Engineer: The target is a bacterial nucleoside 2-deoxyribosyltransferase: MMKIYVASSWRNALQPIAVGALRKAGHEVYDFRHPALGNYGFKWSEIDPDWQKWNNKQYKAALNHDIAQAGYDSDFAAMQWADAFVGVMPFGRSASMEMGWAAGNKKLTIFYLIEHMEPELMVKMFDHICCSMDEVIEALKEAEFPKLSTSSHPIIPREF

The starting nanobody is: DVQLVESGGGLVQPGGSLRLSCAYSGSIDGINFLDWYRQAPGKERELVAGIRRGDTGYADSTNYADSVKGRFTISRDSAKNTVYLQMNSLKPEDTAVYYCNATIFDDDDEKDYWGQGTQVTVSS

This is the structural model for those sequences.
């Protein structure tokens, strides 16, 4: 069992299916659509109903608001809690930053190409690039139960 | 687009109760948040209570301003596409125009839709 952070977007109708499959495989999943009990979530209009008219100075100031801090702390705690990140395409800037942070902090990173995507070289930073849910599940199994580095009968090296 | 229509405002004595309704229609499948805000004369619009929708098998999550906790209750009836604000133990400081708000998220984009508001007056 691994603790999994699913990075995706609200628009991605396939994200709930991925969450369900990961849970069926026996993993504990953080789903941003249903965070911990009592976590309402974050929206800019709680800080300022006119947020859509903000200039960059107002945006910068709003990041210091207690509501913004609380929303950030809640999401970041879930990111730190996770053993693995599963990015379920499509998603945007937020999920991209979360996946990048995960790779930089040596979390297991799985990038799930459920839809056609214009090629992006930087996805090479992720540990596994998966084209099916079966590949995602297998990548998690391998990380949870890694093959031993030694065997009782050494095998002649066949690769480097 | 989402359309929002508030109703149920009016004049009430301190300690009284009102129930506000907000009917929502249009492109409603993507709505993530359904909230009540209020704006008193000369004040900024502020969140009063909110619902973040739960998916199948999950309960909605709610949020309340400290000034209304224990007195106000937000709820929704998805069969009627309506969100409610039950306001009990009303005080003169609850006097305001109450606005219904719906928020839709798309990737990194956030879209807010607002009703025209309903007046609540608590006579001193």
């Amino acid at each position: 069992m691994m603790k999994i952070y699913v990075a995706s977007s609200w628009r991605n109708a396939l994200q709930p299916i991925a969450v369900g499959a990961l849970r069926k495989a026996g993993h504990e999943v953080y789903d941003f659509r249903h965070p911990a009990l009592g976590n309402y979530g974050f929206k800019w209009s709680e800080i300022d109903p006119d947020w859509q008219k903000w200039n960059n100075k107002q945006y910068k100031a709003a990041l210091n608001h207690d509501i913004a801090q609380a929303g950030y702390d809640s999401d970041f705690a879930a990111m730190q809690w996770a053993d693995a990140f599963v990015g379920v395409m499509p998603f945007g800037r937020s999920a991209s930053m979360e996946m990048g942070w995960a790779a930089g902090n040596k979390k297991l990173t799985i990038f799930y190409l459920i839809e056609h995507m214009e090629p992006e070289l930087m996805v090479k930073m992720f540990d596994h690039i998966c084209c099916s849910m079966d590949e995602v599940i297998e990548a998690l199994k391998e990380a949870e139960f890694p093959k031993l580095s030694t065997s009782s009968h050494p095998i002649i090296p066949r690769e480097f | 687009d989402v359309q929002l229509v508030e109703s149920g405002g009016g004049l009430v004595q301190p300690g009284g109760s009102l129930r506000l309704s907000c009917a929502y229609s249009g492109s409603i499948d993507g709505i993530n948040f359904l909230d009540w805000y209020r704006q008193a004369p000369g004040k900024e619009r502020e969140l009063v209570a909110g619902i973040r929708r739960g998916d199948t098998g999950y309960a909605d999550s709610t949020n309340y301003a400290d000034s209304v906790k224990g007195r106000f209750t937000i709820s929704r009836d998805s069969a009627k596409n309506t969100v409610y604000l039950q306001m009990n133990s009303l005080k003169p400081e609850d006097t305001a125009v109450y606005y219904c708000n719906a928020t839709i998220f798309d990737d990194d984009d956030e879209k807010d839709y607002w009703g025209q508001g309903t007046q609540v007056t608590v006579s001193s």

Where does it sit?

Analyst: Across target W10 and R11, the stretch from R33 to Q52, and G92 to S94, with residues numbered sequentially along each chain. Structures and outcomes here are all computed, and no binding is measured.

Engineer: What does I28T/N32I/F33Y do in CDR1?

Analyst: It ranks higher and becomes the working design. Y33 keeps phenylalanine's packing against target Y40 and K43, while its hydroxyl adds a hydrogen bond to the Y40 backbone. I32 offers target W10 a greasier partner than asparagine, and position 28 makes no stable contact either way. The hydroxyl and isoleucine plausibly help, but neither is isolated.

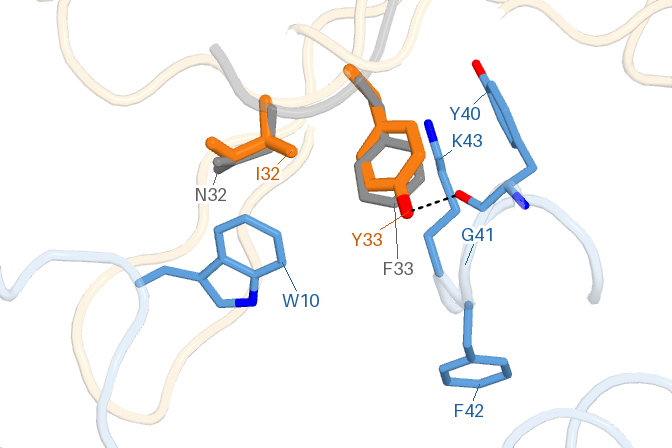
F33Y and N32I near target W10, Y40 and K43, with old side chains gray, new ones orange and target residues blue. Dashes in these pictures mark polar contacts in a single prediction; a bond that most other predictions lack is treated as absent in the text.

Engineer: What about K111L/D112N in CDR3?

Analyst: The modelled interface improves, and both mutations carry forward. K111 only grazes target W51 and Q52, and leucine has no lasting contact. N112 preserves aspartate's hydrogen bonds to target S45 and W51, so these need no charge, though a backbone bond to Q52 disappears. The contacts don't clearly explain the gain.

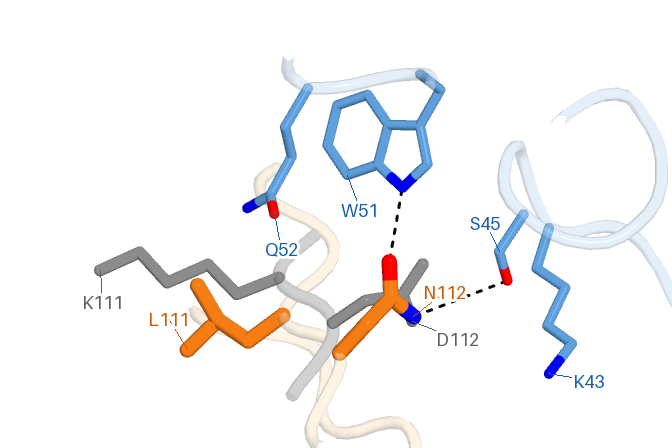
D112N and K111L near target S45, W51 and Q52.

Engineer: And D108R/E110A, in the same loop?

Analyst: That mutant ranks far lower, with no reliable placement on the target. D108 forms a salt bridge with target R93, which arginine would probably repel. E110 lies against target K43, W44 and W51 and hydrogen-bonds to W44 and S45, beyond alanine's reach. Either change could be responsible.

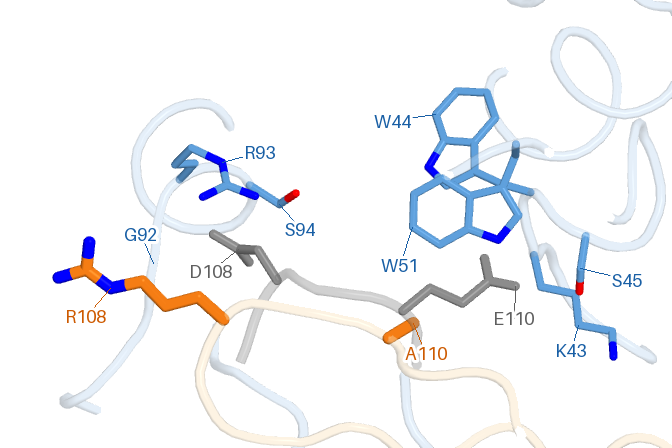
E110A and D108R, overlaid on the earlier pose, near target K43, W44 and R93.

Engineer: How does Y58T/E110W fare?

Analyst: It underperforms badly in silico, and its position is uncertain. In CDR2, threonine removes the ring resting against target H34. Tryptophan at 110 offers bulk but cannot accept the hydrogen bonds glutamate takes from target W44 and S45, which may matter more.

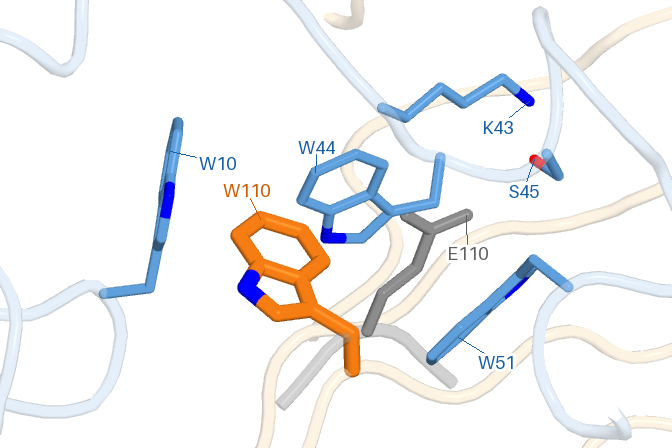
E110W, overlaid on the earlier pose, near target K43, W44 and S45.

Engineer: What happens with Y58E/F105W/N112E?

Analyst: It ranks much worse and has no dependable pose. The ring against target H34 goes, a larger ring must fit beside target W10, and a longer, charged side chain replaces the asparagine bonding to target S45 and W51. Poor fit is plausible at any of them.

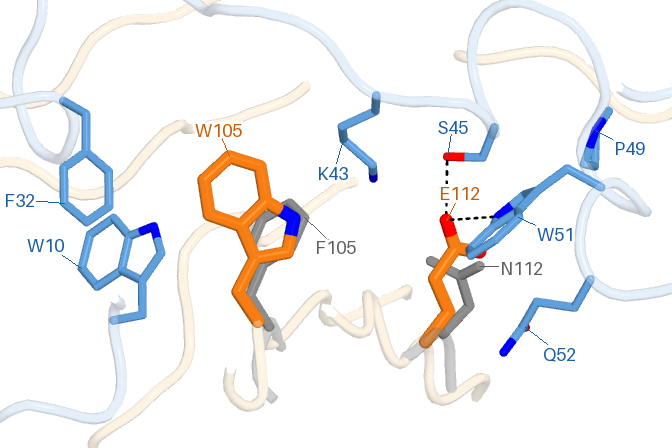
N112E and F105W near target W10, S45 and W51.

Engineer: And F105Y/D107Q/D108L?

Analyst: The modelled interface deteriorates sharply, leaving no trustworthy pose. Previously, F105 packs against target W10, D107 hydrogen-bonds to target S9, and D108 pairs with target R93. Leucine cannot supply that charge pairing, a possible cause, though the other mutations may contribute.

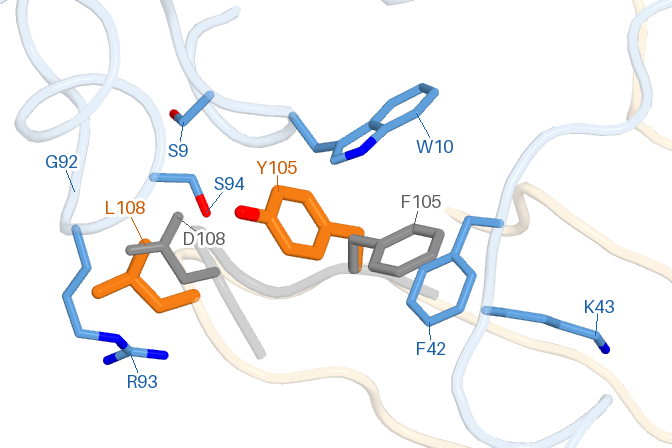
D108L and F105Y, overlaid on the earlier pose, near target W10, R93 and S94.

Engineer: What comes of D55E/N101S/F105L?

Analyst: This mutant outperforms the working design in silico and replaces it. In CDR2, E55 keeps aspartate's packing and hydrogen bond with target H34. L105 still meets target W10, so that contact needs no aromatic ring. S101 gives up a hydrogen bond to target K43, as does binder T103, while binder E110 gains a backbone bond to target Q52. The source of the improvement is unclear.

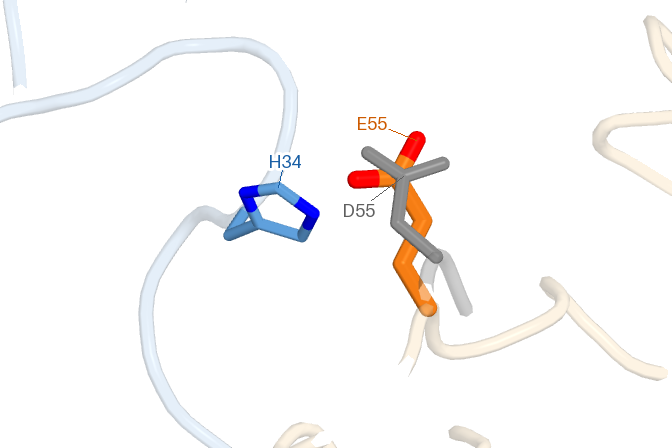
D55E beside target H34.

Engineer: How about Y33F/D35T/I51T?

Analyst: It ranks far lower. F33 still packs but loses tyrosine's hydrogen bonds to the backbone of target Y40 and F42. Nearby in CDR1, T35 hydrogen-bonds to target K43 but forfeits aspartate's salt bridge there and its bond to Y40. Position 51 in CDR2 only brushes Y40 either way, so the CDR1 losses seem likelier causes.

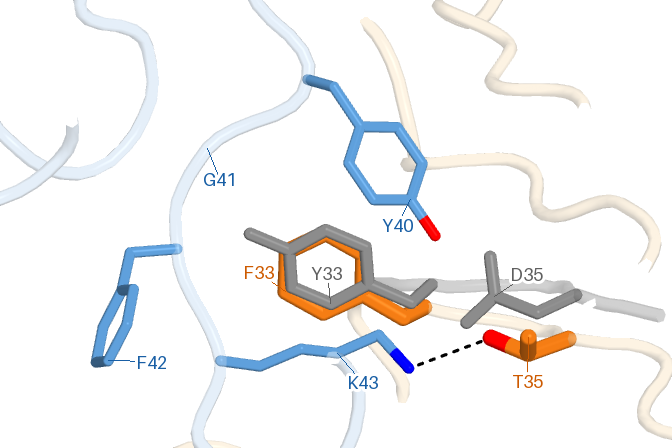
Y33F and D35T near target Y40, F42 and K43.

Engineer: And Y33F/D107H/N112M?

Analyst: The mutant underperforms by a wide margin in silico. F33 again lacks the backbone bonds, and H107 only skims target S9 and R11, where aspartate packs against R11. M112 touches target S45 but drops the hydrogen bonds to S45 and W51. Packing alone seems a poor substitute for these polar contacts.

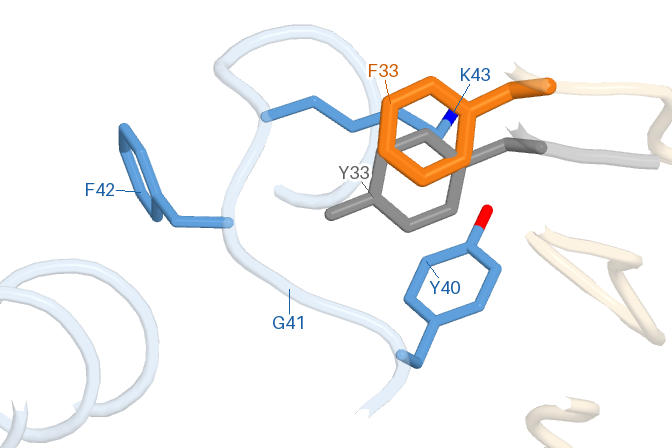
Y33F near target Y40, F42 and K43.

Engineer: What does L105I/D107N/D108Y give?

Analyst: A much worse ranking, with no credible pose. Isoleucine changes the shape presented to target W10, and the other mutations remove negative charge near target R11 and R93. Tyrosine may also be too large where D108 hydrogen-bonds to the backbone of target R93 and S94.

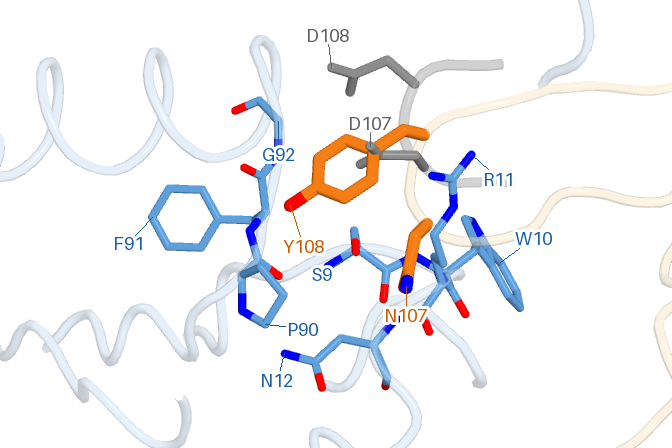
D108Y and D107N, overlaid on the earlier pose, near target W10, R11 and G92.

Engineer: And Y58N/L105K/E110P?

Analyst: It ranks far worse, and the prediction cannot place it reliably. Y58 reaches target R23 and H34, which asparagine is probably too short to do. Lysine puts charge where leucine meets target W10, and proline removes the carboxylate bonding to target W44 and S45 and may distort CDR3.

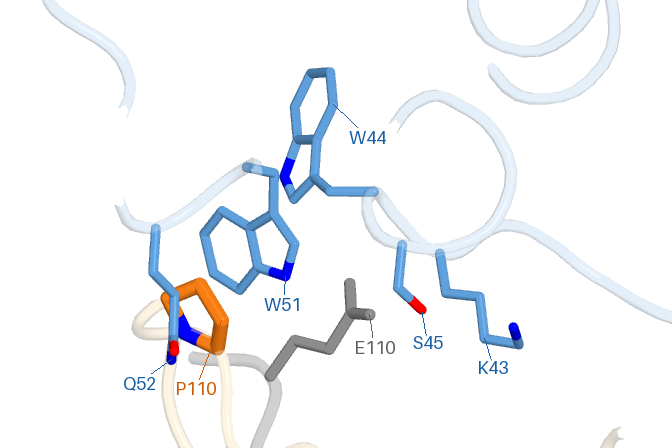
E110P, overlaid on the earlier pose, near target W44, S45 and Q52.

Engineer: How does Y33S/L105F compare?

Analyst: The modelled interface deteriorates markedly. S33 hydrogen-bonds to target K43 but loses the ring's packing and the backbone bonds to target Y40 and F42. Binder framework Y37 also loses its bonds to target K43 and S45. F105 still packs against target W10, as in earlier working designs, making serine the likelier cause.

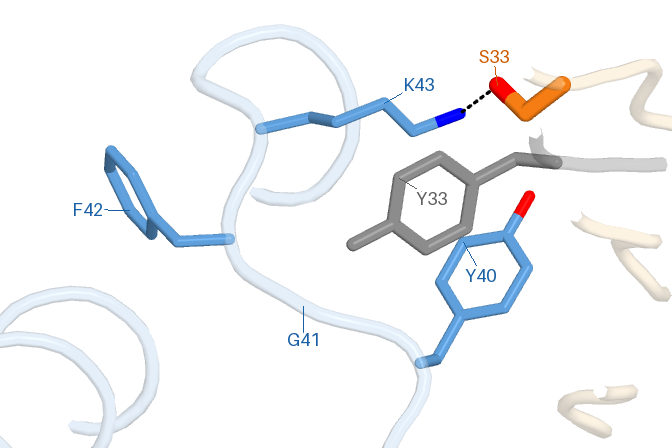
Y33S near target Y40, F42 and K43.

Engineer: What about Y33K/I51N/D106T?

Analyst: That one ranks much lower, without a convincing pose. Lysine replaces the tyrosine ring with a positive charge beside target K43, and T106 cannot keep aspartate's salt bridge to target R11. Both look unfavorable. I51 has little direct contact to lose.

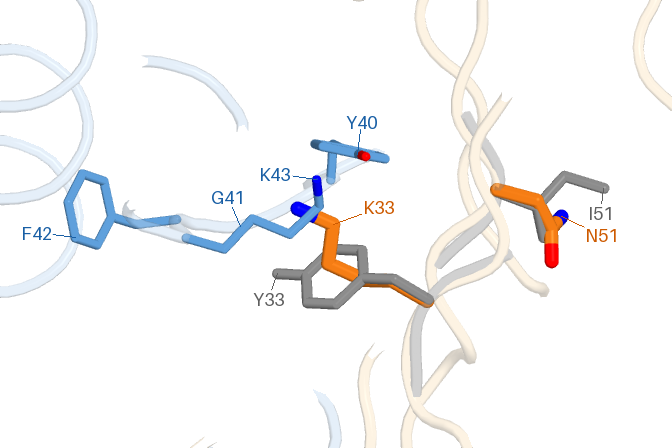
Y33K and I51N, overlaid on the earlier pose, near target Y40, F42 and K43.

Engineer: And Y58F/D108Q?

Analyst: It underperforms heavily in silico, and its placement is doubtful. Phenylalanine keeps the ring but lacks the hydroxyl that bonds to target R23. Glutamine is longer than aspartate and neutral, so it may suit the backbone of target R93 and S94 less well. Their effects can't be separated.

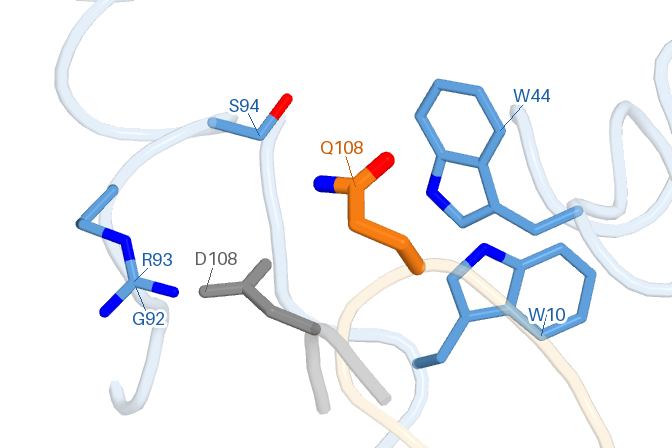
D108Q near target G92, R93 and S94.

Engineer: What happens with D35E/D108E/N112S?

Analyst: It ranks far worse. E35 retains aspartate's contacts with target Y40 and K43. E108 gains a salt bridge to target R93 but loses the bonds to S94, while the shorter S112 loses those to target S45 and W51. Binder Y33 also loses its bond to the target F42 backbone. Side-chain length appears to matter even with charge preserved.

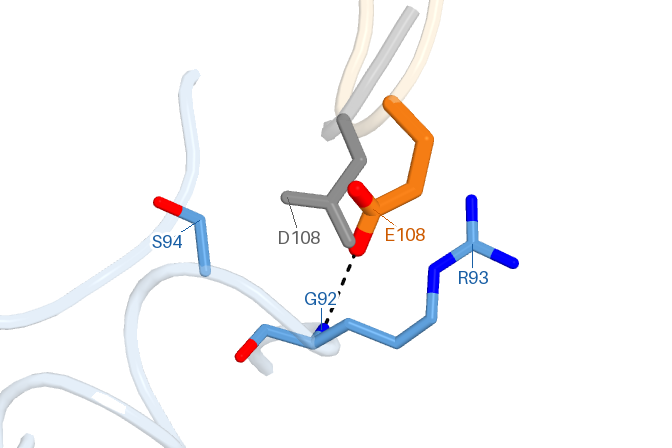
D108E near target G92, R93 and S94.

Engineer: Which design is best overall?

Analyst: The one carrying I28T/N32I/F33Y/D55E/N101S/F105L/K111L/D112N, which ranks far higher than the start and has a confidently predicted interface: DVQLVESGGGLVQPGGSLRLSCAYSGSTDGIIYLDWYRQAPGKERELVAGIRRGETGYADSTNYADSVKGRFTISRDSAKNTVYLQMNSLKPEDTAVYYCSATILDDDDELNYWGQGTQVTVSS

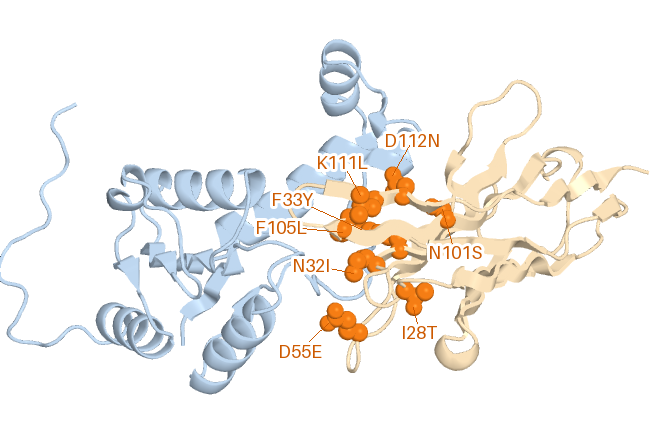
The final complex, with the target pale blue, the binder pale orange and side chains differing from the start as orange spheres.

Engineer: What does this target want from a binder?

Analyst: The predictions favor tyrosine at binder 33, packing against target Y40 and K43 while bonding to nearby backbone, and at 58, reaching target R23 and H34. They favor acids of the right length: D35 by target K43, D106 and D107 by R11, D108 at R93 and S94, and E110 at W44 and S45. Binder N112 supplies hydrogen bonds to target S45 and W51, and hydrophobic I32 and L105 suit target W10. Binder R52 and framework Y37 also contribute hydrogen bonds, but are never varied.

Because the mutations come in groups, individual preferences remain inferences. The predictions argue against removing those tyrosine hydroxyls, neutralizing or reversing the acids facing the target's basic residues, or resizing 108, 110 and 112.